Mutating a minibinder against a Chloroflexota DUF4258 protein

The target is a DUF4258 domain-containing protein, or possibly one domain of it, from an unclassified Chloroflexota bacterium. The site pairs an exposed strand with a neighbouring helix bearing aromatic and polar side chains.

Target sequence: MYITDVEDLLARRQTLRLSDHALREAHKESLRASDIFHAIFNGRLLEHYPDRERVLIAGPALQLDLDVHVVCEYSDPVELVAVTIYIPDRPKWINAVLRTRGRQPAIRREDLEKRAHV

The starting minibinder, 93 residues long: QSISNMLKLAKEYIIELIREIEEEEEKKGMLRIEFSPYYFLDRALKVISAMEAGDIELAERLLEELDGANGPEEFRVLAKFLRELLEEMKEEQ

Here is the predicted structure of the unmutated complex.
Amino acid sequence: MYITDVEDLLARRQTLRLSDHALREAHKESLRASDIFHAIFNGRLLEHYPDRERVLIAGPALQLDLDVHVVCEYSDPVELVAVTIYIPDRPKWINAVLRTRGRQPAIRREDLEKRAHV
Amino acid sequence: QSISNMLKLAKEYIIELIREIEEEEEKKGMLRIEFSPYYFLDRALKVISAMEAGDIELAERLLEELDGANGPEEFRVLAKFLRELLEEMKEEQ
């Protein structure tokens, strides 16, 4: 397969599957599915491993100025498989940030709907 | 109710929608996830970024991909809200 960027991977695919290993790695890092998707959708292709039909994608986690690395397998034409996930050169401050993000009150759906008159 | 404040509101609403999807997937074990909801919401964030940058042409191009989308009512509401904001921005120029 000829792959030049992440958009080529996404063009014909509908699902992401997390392998057991990738799921465990994501949980260790306090990463959520949205972090993985944000990194994939907004990432760049760093390496291509055609003999294993894998790519390394680097992209930002959601709401965090921090790149994560996702190794994806593209052998299935419909499903992208995350094989492993990690934070390169993990900064010491990240544990506190990841554990506390999302604890602040979020704006409510009803507030948006009132302002949009819907 | 400035356009800037409304864009901030929309961004926070999108993040809340993403969190809701994550919570549902975690209840199911989070082994297999459909791209479509995340792709839509990621595209909506990009529309907002283009609008924040004043790039009306990019915002229009991206928003057209969200118009008429099949999906949850929340996504239709969001697309309509962003469309209304973009039209207000065009009128201010």
């Amino acid at each position: 397969m000829y792959i030049t960027d992440v958009e080529d991977l996404l063009a014909r695919r509908q699902t992401l599957r997390l392998s057991d290993h990738a799921l465990r790695e994501a949980h260790k890092e306090s990463l959520r599915a949205s972090d993985i998707f944000h990194a994939i959708f907004n990432g760049r292709l760093l390496e291509h491993y055609p003999d294993r039909e894998r790519v390394l994608i680097a992209g930002p986690a959601l709401q965090l100025d921090l790149d994560v690395h996702v190794v994806c397998e593209y052998s299935d034409p419909v499903e992208l498989v995350a094989v492993t996930i990690y934070i390169p050169d993990r900064p010491k401050w990240i544990n506190a940030v990841l554990r506390t993000r999302g604890r602040q009150p979020a704006i409510r759906r009803e507030d948006l709907e009132k302002r949009a008159h819907v | 109710q400035s356009i800037s404040n409304m864009l901030k509101l929309a961004k926070e609403y999108i993040i809340e929608l993403i969190r809701e999807i994550e919570e549902e997937e975690e209840k199911k074990g989070m082994l297999r996830i459909e791209f479509s909801p995340y792709y839509f919401l990621d595209r909506a964030l990009k529309v907002i970024s283009a609008m924040e940058a004043g790039d009306i042409e990019l915002a229009e191009r991206l928003l057209e991909e969200l118009d008429g989308a099949n999906g949850p009512e929340e996504f239709r509401v969001l697309a309509k809200f962003l469309r209304e904001l973009l039209e207000e921005m065009k009128e201010e120029q």

All structures and outcomes here are computed, with no assay behind them. Each variant is compared with the parent sequence, the best design so far. Mutations are always in the binder, and target residues are marked as such.

L9->I + Y13->L + G29->A + I33->L is a much poorer predicted binder, with no reliable pose. In the parent, L9 and Y13 lean on target L112, while I33 pairs its backbone with target L16 and touches target F37. Either patch could be disturbed.

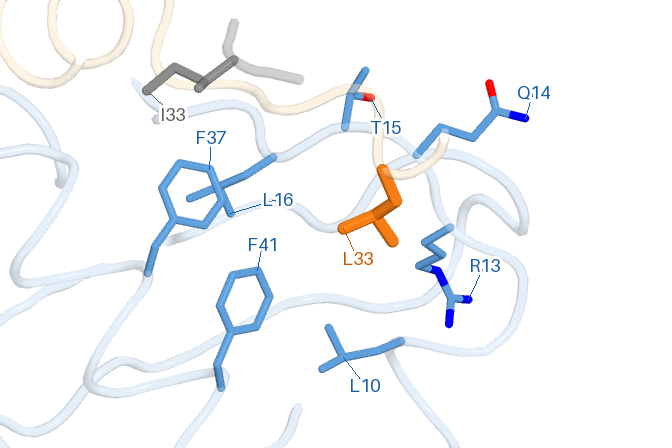
I33->L overlaid on the parent pose near target L16 and F37, with the old side chain gray, the new one orange and the target blue. The close-ups each come from a single predicted structure, whose polar contacts are dashed; the discussion ignores those that don't recur across predictions.

Y13->E + I33->V is a predicted loss. Both positions keep their partners, and E13 adds a hydrogen bond to the backbone of target R109. However, binder F35 loses target F37, so looser hydrophobic packing may outweigh the added polar contacts.

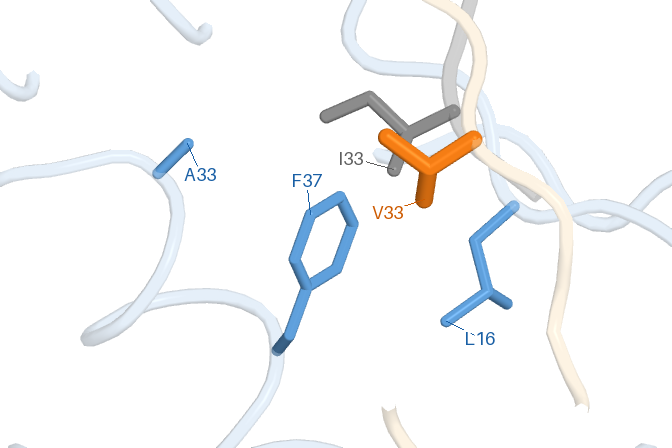
I33->V beside target L16, A33 and F37.

L31->M + F35->K + Y38->V + F81->M is predicted to be tolerated, leaving the parent in place. The pose changes, though. Positions 35, 38 and 81 leave the interface, and M31 takes over target L16, F37 and F41. This says little about whether lysine suits the original pocket.

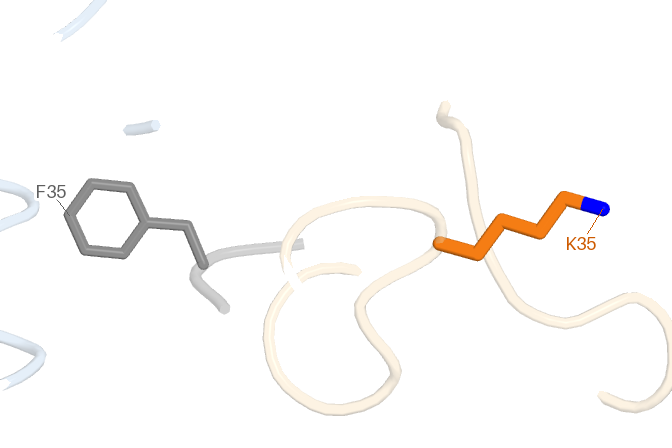
F35->K with the old binder overlaid on the new pose and no target residue near enough to draw.

M6->N + D42->L is expected to hurt badly, and no dependable complex emerges. M6 rests against target R115 in the parent, and D42 hydrogen-bonds to target N42, something a leucine side chain cannot do.

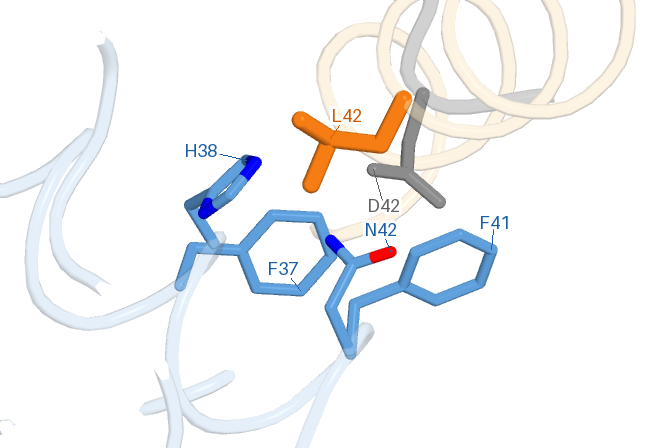
D42->L near target H38, F41 and N42.

E74->M + F81->Y is predicted to bind worse. M74 now packs against target R109, and Y81 keeps target L112 while trading A116 for R115. Binder L9 and M30 each lose a contact, but no clear cause stands out.

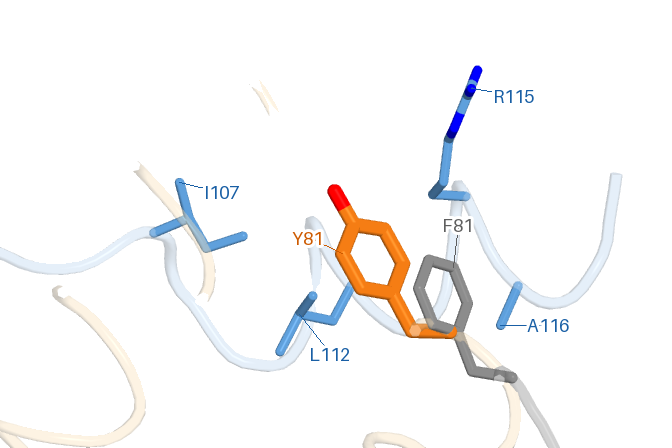
F81->Y among target I107, L112, R115 and A116.

I15->N + E22->Y is a large predicted loss that leaves the pose uncertain. Parent I15 covers target L62 and Q63, while E22 forms a salt bridge with target R32 and hydrogen bonds with target S34. Asparagine is less hydrophobic and tyrosine lacks the charge, so both changes plausibly contribute.

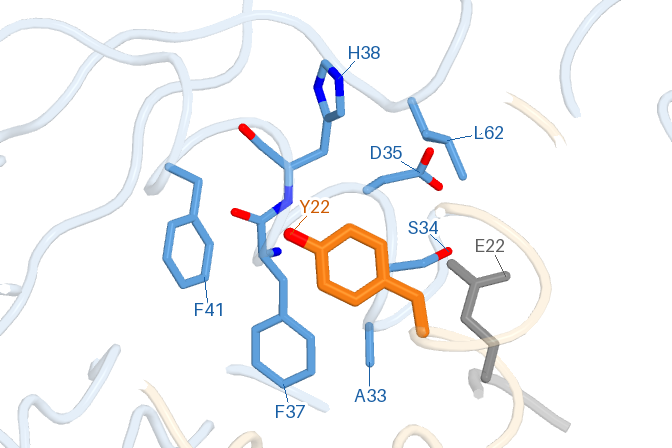
E22->Y near target A33, S34 and L62.

F35->L + F81->I gives a poorer predicted binder. L35 stays in the pocket lined by target L10, L16 and F41 but misses target F37 and L80, perhaps for lack of reach. I81 spreads onto target E113 and V118, while binder E22 loses its salt bridge.

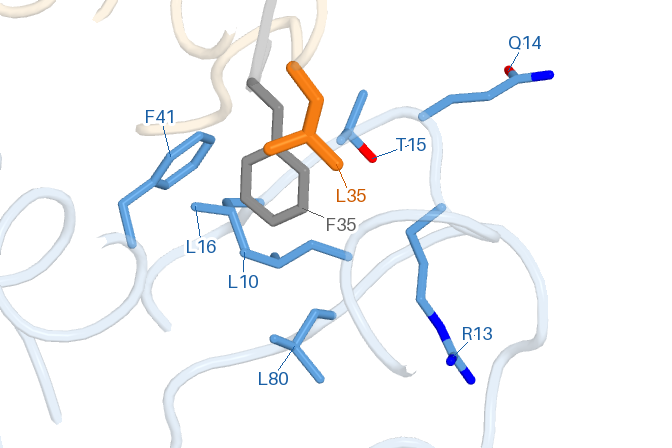
F35->L among target L10, L16, F41 and L80.

E34->K + L45->I is predicted to be advantageous and becomes the parent sequence. Position 34 only grazes target Q14, T15 and F37 before and after, and position 45 makes no lasting contact. Binder K46 gains a hydrogen bond to target N42, but that also appears in the Y13->E + I33->V variant, so the contacts leave the gain unexplained.

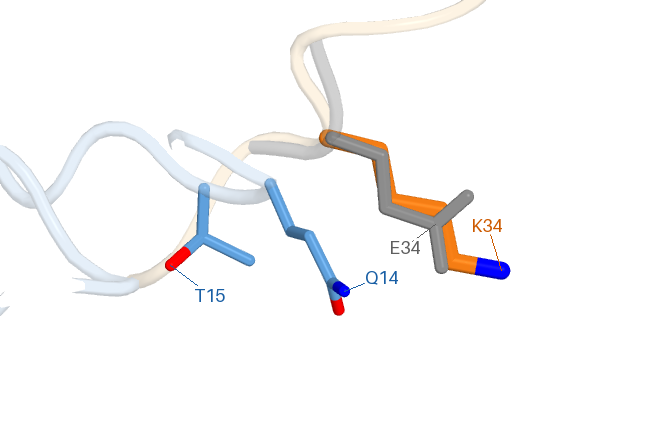
E34->K beside target Q14 and T15.

M30->D + E52->Q is predicted to be very damaging. Neither position holds the target steadily, before or after. Binder F35 nevertheless loses target F37 and L80, which suggests an indirect shift in how the binder sits.

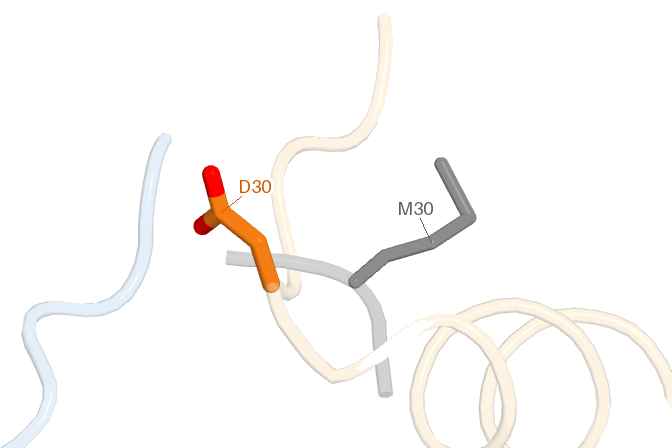
M30->D, with no target residue close enough to show.

Y13->K + R32->A + I33->A + Y38->F makes a far poorer predicted binder, without a credible pose. Alanine removes the salt bridge from binder R32 to target E79 and most of the side chain that I33 lays on target F37. The contacts of Y13 with target L112 and Y38 with the target helix may suffer too.

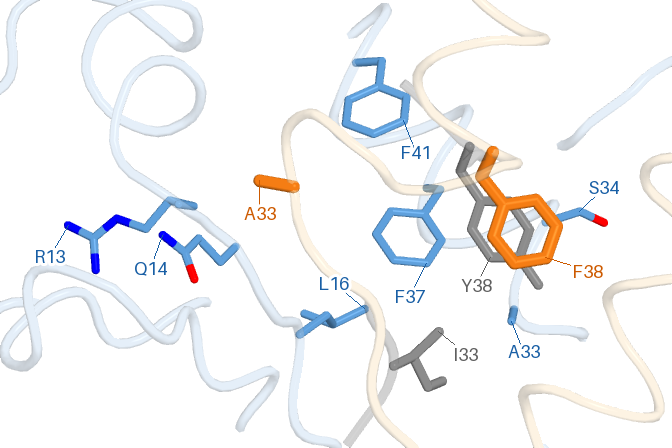
I33->A and Y38->F overlaid on the parent pose near target L16, S34, F37 and F41.

E12->D + E25->V + I33->V + K34->F is expected to hurt considerably. Positions 12 and 25 are marginal, V33 keeps its backbone pairing, and F34 gains target T15. Yet binder F35, Y38 and Y39 lose target F37, A33 and F41 respectively, suggesting a looser fit along the helix.

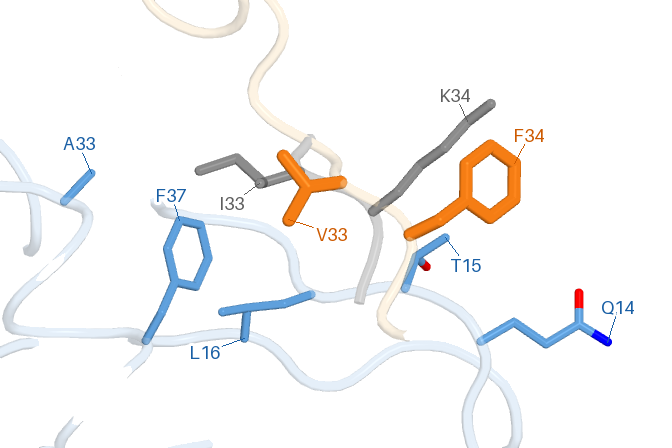
I33->V and K34->F beside target T15, L16 and F37.

With E23->D + L31->I + R32->I + K46->A, the predicted loss is large and the binder cannot be placed reliably. E23 is off the interface and L31 only brushes the target strand. The more obvious casualties are the R32 salt bridge to target E79 and the K46 hydrogen bond to target N42.

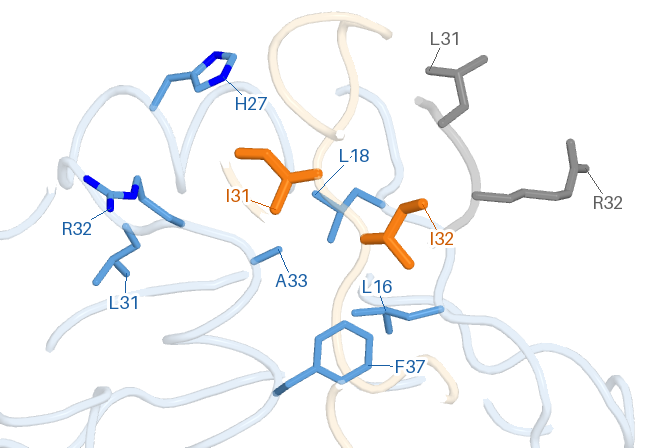
Binder L31->I and R32->I overlaid on the parent pose near target L16, L18 and F37.

L9->E + I18->K + R32->Y + Y39->F is predicted to bind much worse, again with no settled pose. Lysine puts a charge where I18 meets the hydrophobic target L62, and tyrosine cannot form a salt bridge with target E79. L9->E alters a marginal contact, and Y39->F keeps a ring where the parent meets target F41.

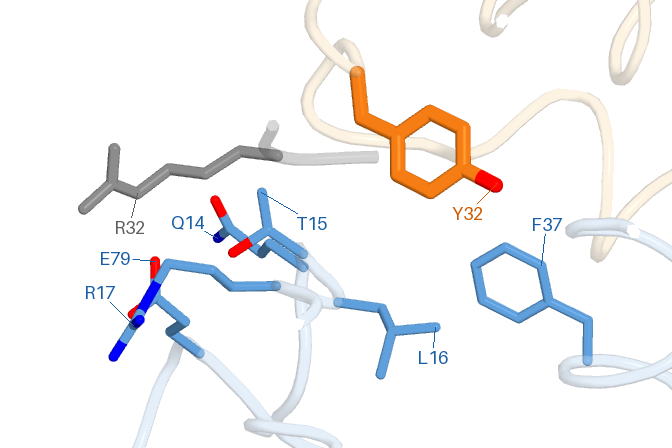
Binder R32->Y overlaid on the parent pose near target T15, R17 and E79.

E12->V + R32->E + Y38->L + Y39->I is a steep predicted loss. E32 brings a negative charge next to target E79, probably turning attraction into repulsion. L38 keeps only target F37 from the tyrosine's broad footprint. V12 reaches target Q104 and I39 retains target F41, apparently without compensating.

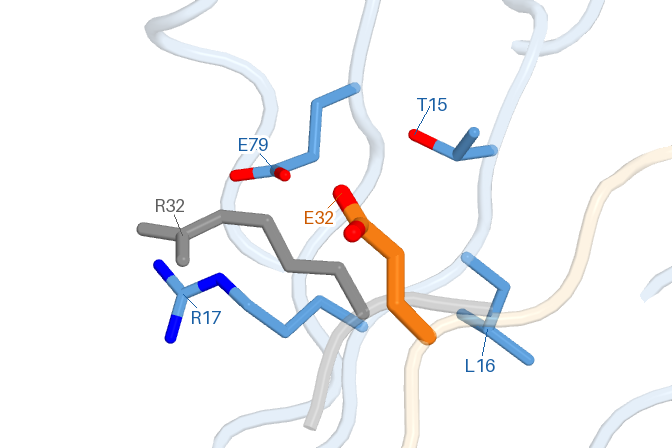
Binder R32->E beside target T15, R17 and E79.

Y13->W + F35->M + Y39->W + K46->N is a better predicted binder, and all four mutations enter the parent sequence. W13 lets go of target L112. M35 retains nearly all the pocket contacts, including target F37 and L80, possibly because methionine is long and flexible. W39 still packs on target F41, N46 still hydrogen-bonds to target N42, and binder D42 adds a hydrogen bond to target H38. No single mutation can be credited.

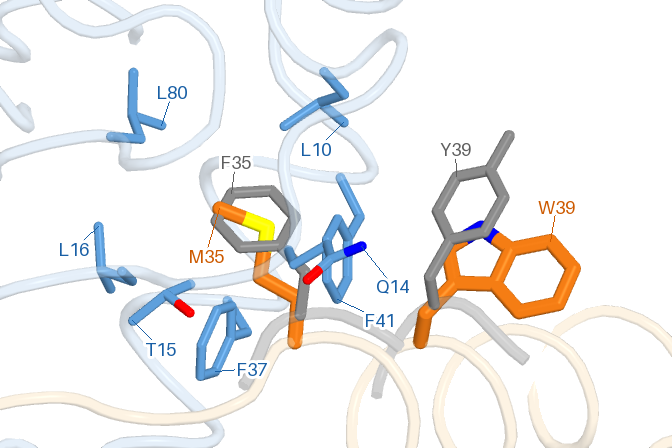
F35->M and Y39->W against target L10, L16, F37, F41 and L80.

E12->A + E22->Q is predicted to be strongly damaging. A12 picks up target I107, but Q22 loses the contact with target R32 and the hydrogen bonds to target S34. Glutamine is close to glutamate in size, so the charge probably matters here. Binder M35 also slips off target F37.

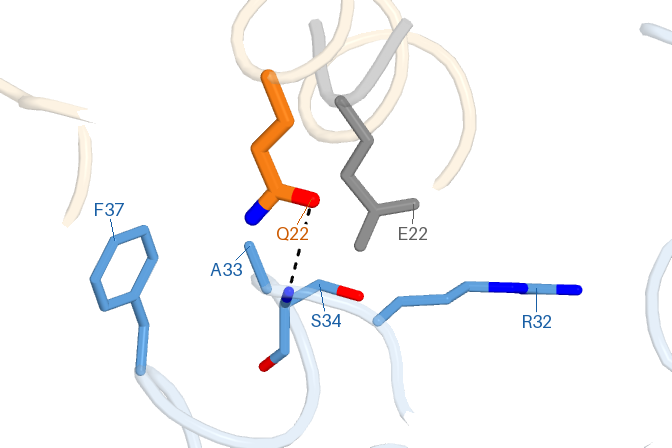
E22->Q near target R32, A33, S34 and F37.

M30->D + I33->V is expected to hurt. M30 touches target L23 in this parent, whereas D30 only skims target R17. V33 keeps its strand pairing, but binder M35 loses target F37 and L80, echoing the earlier M30->D variant.

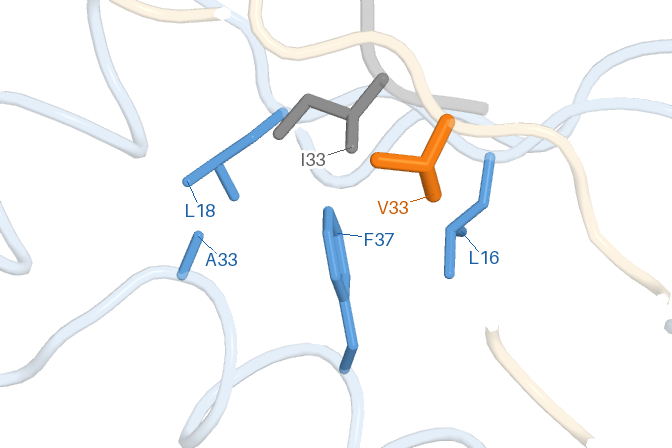
I33->V among target L16, L18, A33 and F37.

E12->Q + I33->K + Y38->H + E84->M is a far poorer predicted binder, and its pose is unresolved. Positions 12 and 84 have no stable target contact in the parent. The likelier culprits are a charge replacing I33 beside target F37 and a smaller, more polar ring replacing Y38 on the target helix.

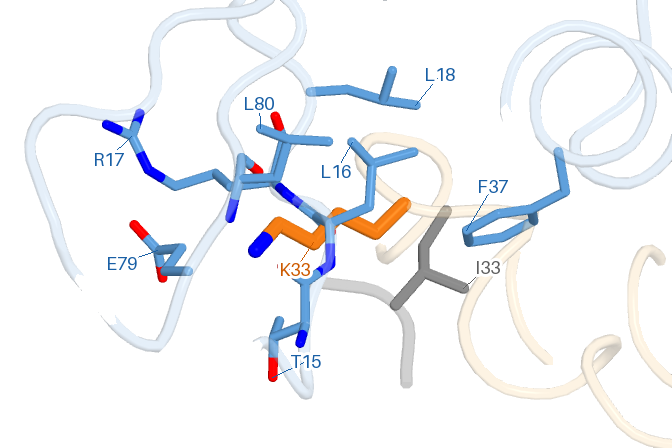
I33->K overlaid on the parent pose near target L16, L18 and F37.

The best design overall carries Y13->W + E34->K + F35->M + Y39->W + L45->I + K46->N. It is a much better predicted binder than the start, with a confidently modelled interface.

Its sequence: QSISNMLKLAKEWIIELIREIEEEEEKKGMLRIKMSPYWFLDRAINVISAMEAGDIELAERLLEELDGANGPEEFRVLAKFLRELLEEMKEEQ

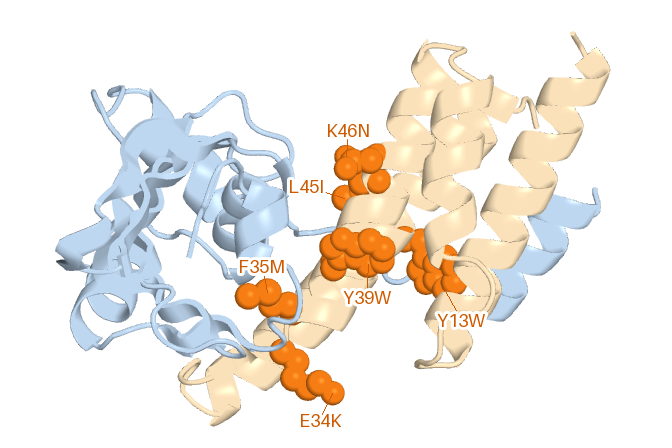
The final complex, with the target pale blue, the binder pale orange and the changed side chains as orange spheres.

The predictions favor a binder that pairs its backbone with the target strand, through positions 31, 33 and 35, while covering target F37 and F41. They favor isoleucine at 33, aromatics at 38 and 39, and methionine or phenylalanine at 35, reaching target F37 and L80. Around that core they favor E22 at target R32 and S34, R32 facing target E79, and hydrogen-bonding side chains at 42 and 46 for target H38 and N42. The starting contacts with target I107 to A116 appear dispensable, since the best design has none steadily.

Avoid replacing binder E22, R32 or I33, putting aspartate at 30, or stripping the polar group from 42. Every variant that does so is a predicted loss, although each also carries other mutations, so these warnings remain inferences.